Scientist: The target is the acid stress-induced BolA-like protein IbaG/YrbA from Permianibacter: MAISVEALQQRVQQAFPGDSVNATGDGYHFQLTVVSERFDGLRTVQRQQKVYAIVNDWIANGELHALTMKTLTPSEAAS

The starting binder is a nanobody: QVQLQESGGGLVQAGGSLRLTCALSERDSSIHILGWFRQPPGKEREFVASLILSSGTTHYTDSVKGRFTISRDNAENTLYLQMNSLKTEDTAVYYCAAFLWRPGDEAELKFYWGQGTQVTVSS

Where do they meet?

Colleague: The structures and outcomes here all come from a prediction model, with no binding measured. Numbering is sequential along each chain, not by an antibody scheme. The site joins a helical face of the target, including V45, Q48, Q49, Y52, I59 and A60, to a loop and strand running from G62 to K70. The nanobody's CDR3 lies across both, pairing its backbone with target H65, L67 and M69. CDR1, CDR2 and framework residues gather around target I59 to G62.

Scientist: Each candidate is compared with the template, the best design so far. What does the mutation A107V in CDR3 do?

Colleague: It gives a predicted loss. Binder A107 rests against target Q48 while its backbone hydrogen-bonds to that of M69. The valine version has no reliable pose, so I can only infer that a branched side chain crowds this close pairing.

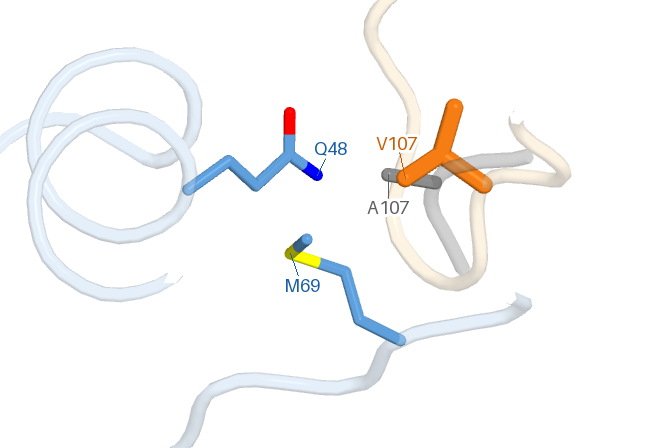
A107V near target Q48 and M69, with the old side chain in gray, the new one in orange and target residues in blue. Throughout, dashed lines are the polar contacts of just the one model drawn; the description keeps to bonds found in a majority of the models.

Scientist: What about F99V with P103N, both in CDR3?

Colleague: The pair is a predicted loss. Binder F99 covers target I59, while P103 only grazes V45 and Q48. The model cannot place this candidate with confidence. Losing the ring's nonpolar surface may hurt, but either mutation could be responsible.

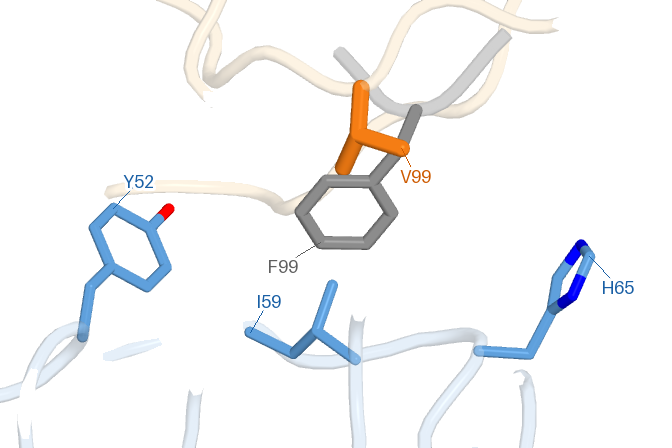
F99V, shown with target Y52, I59 and H65.

Scientist: And P103W by itself?

Colleague: Another predicted loss. The proline's light contact with target V45 and Q48 gives way to an uncertain complex. Tryptophan may be too bulky there, or removing proline may alter the loop's shape.

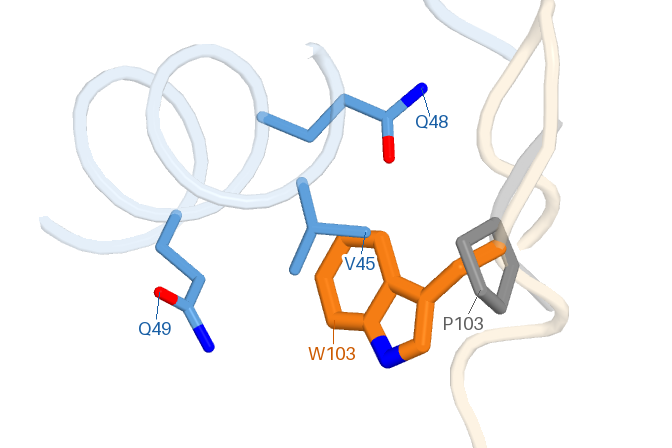
P103W beside target V45, Q48 and Q49.

Scientist: How does W101Y, also in CDR3, fare?

Colleague: The model predicts a loss. Binder W101 lies against target Q48, Q49 and Y52 and hydrogen-bonds to Q48. Tyrosine keeps an aromatic ring, yet yields no dependable pose. Its hydroxyl may be poorly accommodated, though that is a guess.

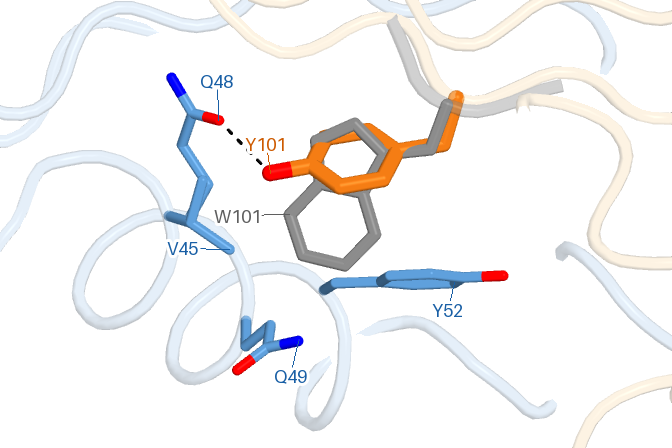
W101Y among target V45, Q48, Q49 and Y52.

Scientist: What happens with I52W in CDR2?

Colleague: That comes out as a predicted loss. Binder I52 touches target A60, and with tryptophan the docking becomes doubtful. Alanine's small side chain lets the nanobody approach the helix closely, which perhaps leaves no room for an indole.

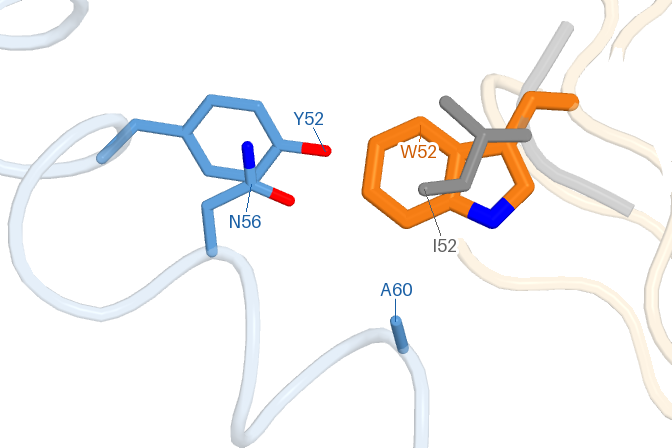
Binder I52W near target Y52, N56 and A60.

Scientist: Suppose CDR3 takes D105G and F111Y together.

Colleague: The prediction is essentially unchanged, so the template stays. Binder position 105 is peripheral either way, brushing target M69 and K70 as aspartate, and T44 and Q48 as glycine. Y111 keeps the phenylalanine's packing and backbone pairing with target H65, but trades nonpolar contact with I59 for a hydrogen bond to its backbone. Those effects may cancel.

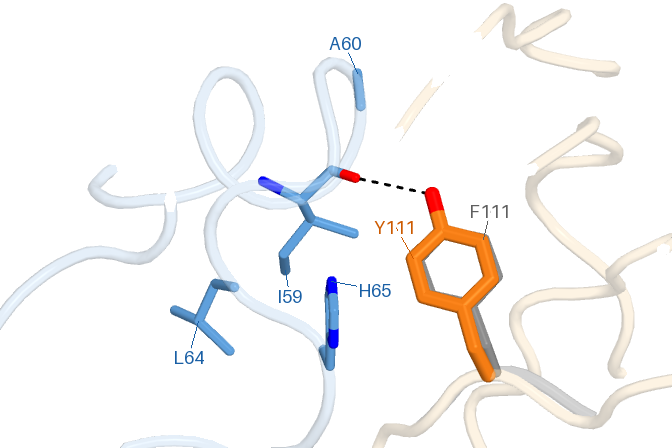
F111Y with target I59, A60, L64 and H65.

Scientist: What of H32N and I33Y in CDR1?

Colleague: They bring a large predicted loss. Binder H32 skims target Y52, and I33 nestles against I59 and A60. No convincing complex emerges. Position 33 has more contact to disturb, making the rigid tyrosine a suspect, but the mutations aren't separated.

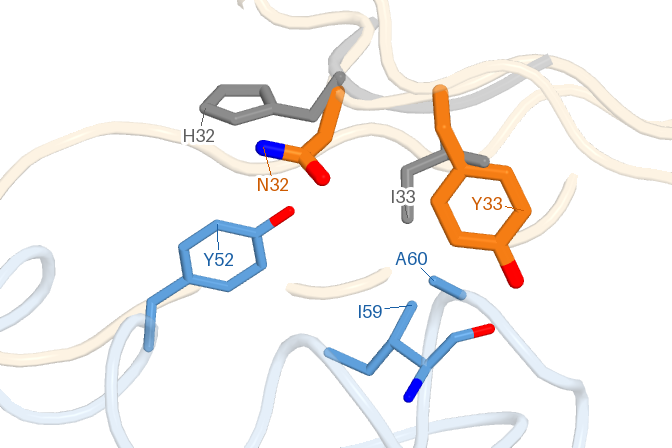
I33Y and H32N, laid onto the earlier design's pose, with target Y52, I59 and A60.

Scientist: And F99L alone?

Colleague: Here the predicted loss is large. Leucine is still hydrophobic, but the pose in which binder F99 meets target I59 is no longer reliably found. I infer that the flat ring's shape matters, either against the target or in supporting CDR3.

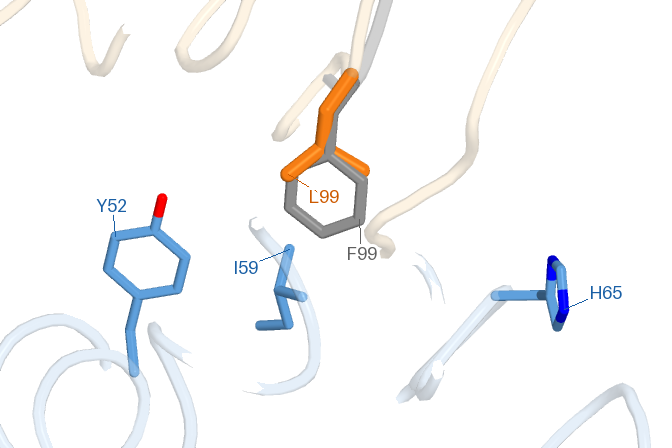
F99L beside target Y52, I59 and H65.

Scientist: What does F111W do?

Colleague: It produces a predicted gain and becomes the template. Binder W111 retains the packing and backbone pairing with target H65, and exchanges side-chain contact with I59 for a hydrogen bond to its backbone. Framework W113 now reaches target H65 too. Tyrosine made the same bond in a candidate that didn't improve, so the indole's larger surface or geometry may be what counts.

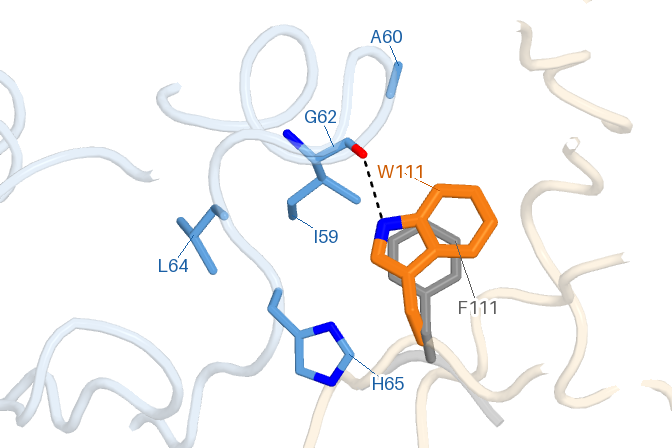
F111W with target I59, A60, G62, L64 and H65.

Scientist: On that template, how do A107R and E108Y do in CDR3?

Colleague: The result is a large predicted loss. Binder A107 sits close to target Q48 and M69, while E108 only brushes H29, L67 and T68. The new arrangement is unresolved. Crowding at 107 would fit the valine result, although the tyrosine could contribute.

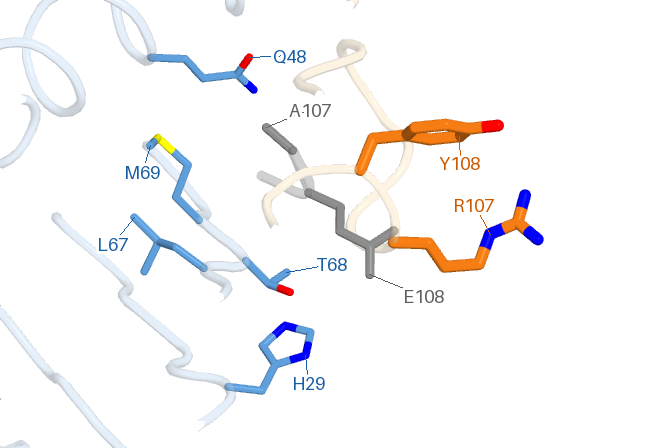
A107R and E108Y, overlaid on the earlier design's pose, with target H29, Q48, L67, T68 and M69.

Scientist: What about S50G in CDR2 with L109F in CDR3?

Colleague: A large loss is predicted. Binder S50 hydrogen-bonds to the backbone of target A60. Binder L109 fits against target Y52 and M69 and pairs its backbone with L67. Glycine removes the hydroxyl and phenylalanine may overfill the leucine's space, but without a trustworthy pose I can't apportion the effect.

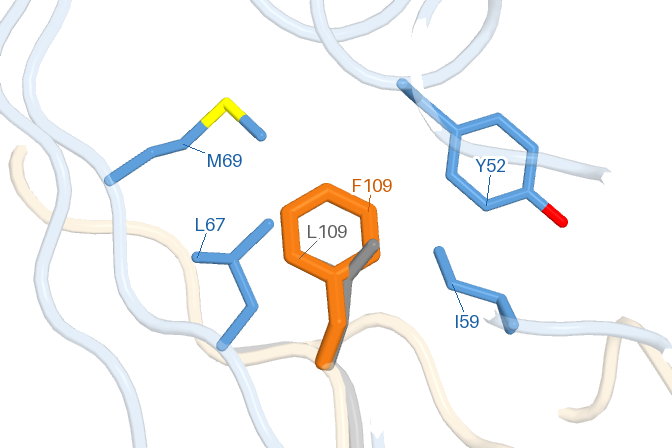
L109F among target Y52, I59, L67 and M69.

Scientist: And W101F with K110E, both in CDR3?

Colleague: Together they make a predicted gain, and both enter the template. Binder F101 covers target Q48, Q49 and Y52 as the tryptophan did, and E110 touches A66 as the lysine did. Elsewhere, binder F99 gains contact with target Y52, P103 with V45, and L109 with L67. The loop seems to settle more snugly, though neither mutation can take the credit alone.

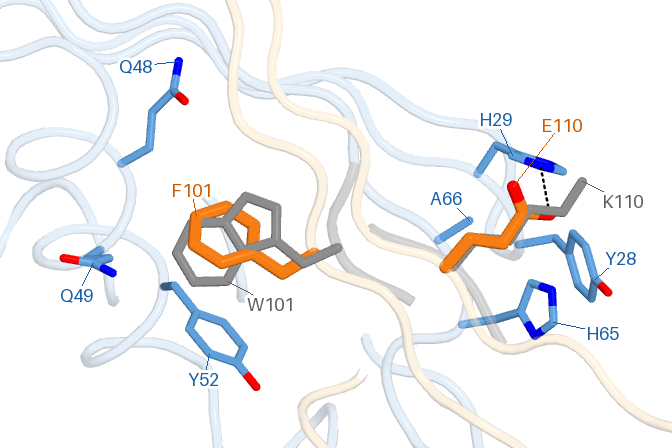
W101F and K110E with target Y28, H29, Q48, Q49, Y52, H65 and A66.

Scientist: How does H32R in CDR1 compare?

Colleague: It is a predicted gain and is carried forward. In the outgoing template, binder H32 hydrogen-bonds to target Y52, whereas arginine merely grazes Q49 and Y52. The contacts don't explain the improvement.

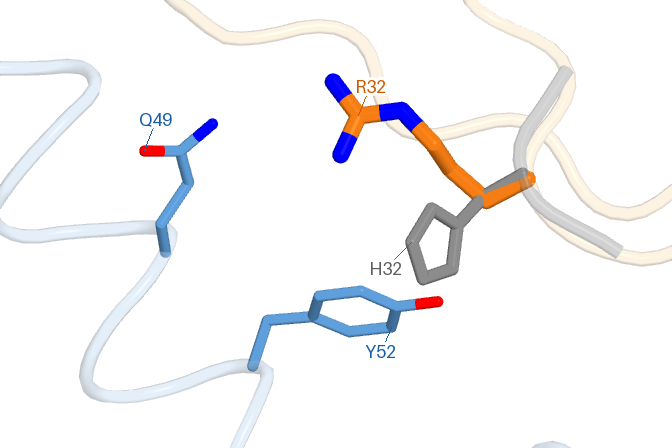
H32R near target Q49 and Y52.

Scientist: What if I33Y is combined with F99W?

Colleague: That candidate shows a large predicted loss. Binder Y33 keeps the contacts with target I59 and A60 and adds a hydrogen bond to N56. W99 stays against target I59 but leaves Y52 for L64 and H65. Binder F101 picks up target V45, while W111 loses its bond to the I59 backbone. The larger rings may displace their neighbours, costing more than the new contacts return.

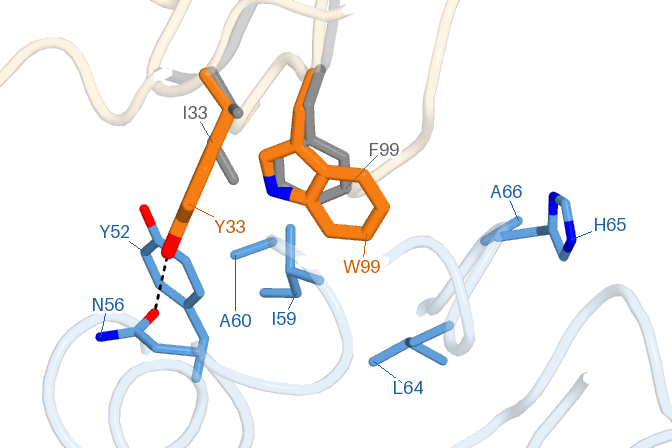
I33Y and F99W with target Y52, N56, I59, A60, L64, H65 and A66.

Scientist: And S50H with F101L?

Colleague: The model again predicts a large loss. Binder H50 touches target A60 but lacks the serine's hydrogen bond, and L101 keeps only Y52, giving up Q48 and Q49. Binder I33 comes away from target I59 and A60, and binder H59 from A60, although framework F37 gains target N61. Plausibly, histidine pushes the helix away while leucine covers too little of it.

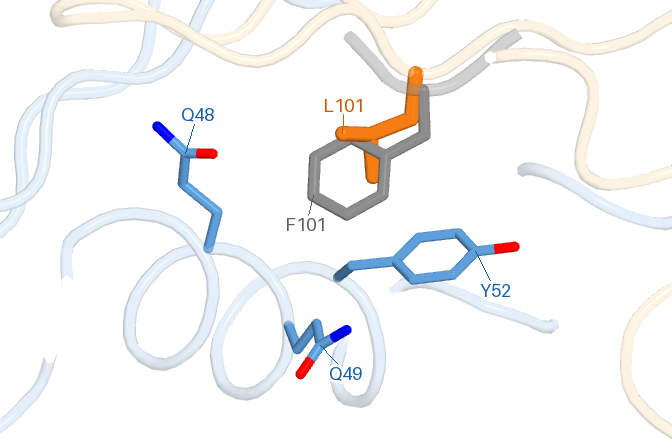
F101L beside target Q48, Q49 and Y52.

Scientist: What do I33M and P103I do together?

Colleague: They yield a predicted gain, and the template takes both. Binder M33 holds target I59 and A60 and also reaches Y52, as a flexible nonpolar chain can. I103 lies against target V45, as the proline did, and binder W111 adds backbone hydrogen bonding to H65. Better hydrophobic packing is a reasonable inference, but either mutation might supply it.

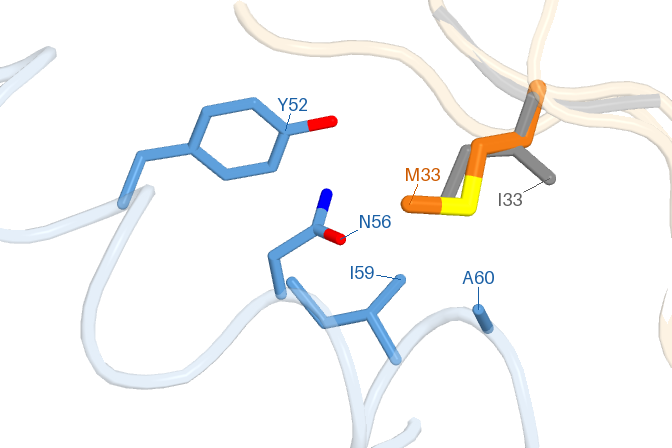
I33M with target Y52, N56, I59 and A60.

Scientist: How about F99L with F101S?

Colleague: The predicted loss is large, and the complex can't be modelled with confidence. In the template, binder F99 contacts target Y52 and I59, and F101 contacts Q48, Q49 and Y52. This removes both rings flanking that tyrosine. F99L was already costly alone, so the serine's share is unknown.

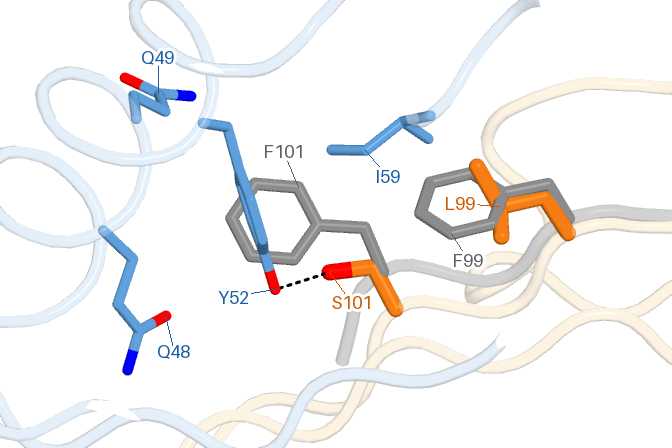
F101S and F99L with target Q48, Q49, Y52 and I59.

Scientist: And G104E with D105H in CDR3?

Colleague: They amount to a large predicted loss. Binder E104 keeps the glycine's backbone hydrogen bond to target Q48. Position 105 stays marginal, skimming target T44 and Q48 instead of Q48, M69 and K70. Binder E106 gains a salt bridge with target K70, but F101 loses Q49 and W111 loses its added backbone bonding to H65. Perhaps the loop needs glycine's conformational freedom, though the histidine may matter too.

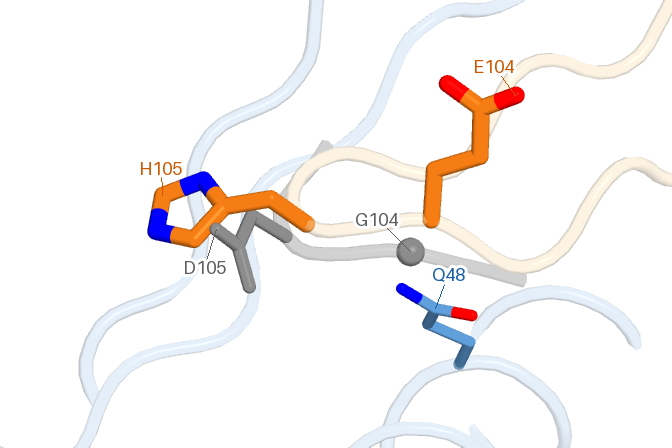
G104E and D105H near target Q48.

Scientist: Which design is best overall?

Colleague: The one carrying H32R, I33M, W101F, P103I, K110E and F111W. It is a large predicted gain over the start, with a confidently modelled interface.

Its sequence is: QVQLQESGGGLVQAGGSLRLTCALSERDSSIRMLGWFRQPPGKEREFVASLILSSGTTHYTDSVKGRFTISRDNAENTLYLQMNSLKTEDTAVYYCAAFLFRIGDEAELEWYWGQGTQVTVSS

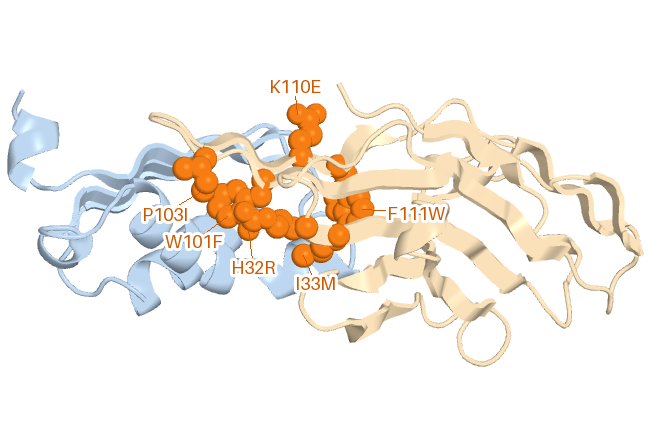
The whole final complex, with the target in pale blue, the binder in pale orange and side chains that differ from the start as orange spheres.

Scientist: So what does this target want from a binder?

Colleague: The predictions favor a CDR3 that pairs its backbone with target H65, L67 and M69, through tryptophan at binder 111, leucine at 109 and a small alanine at 107. That tryptophan also hydrogen-bonds to the backbone of target I59. Alongside, binder E110 bonds to target H29, and framework W113 rests against Y28 and H65.

On the helical face, they favor fitted nonpolar side chains: binder F99, F101, M33 and L109 around target Y52, and I103 against V45. Binder G104 offers its backbone to target Q48. Around target A60, the best design keeps binder S50 for its hydrogen bond, with F47, I52 and H59 making contact. Arginine is favored at binder 32 for unclear reasons, and the support for M33, F101, I103 and E110 comes only from paired mutations.

The predictions argue against leucine at binder 99, tyrosine at 101, valine at 107 and tryptophan at 52 or 103. Less directly, they discourage tyrosine at 33, non-aromatic residues at 101, and replacing S50, G104 or L109. An added hydrogen bond or salt bridge is not enough for a predicted gain when the surrounding fit suffers.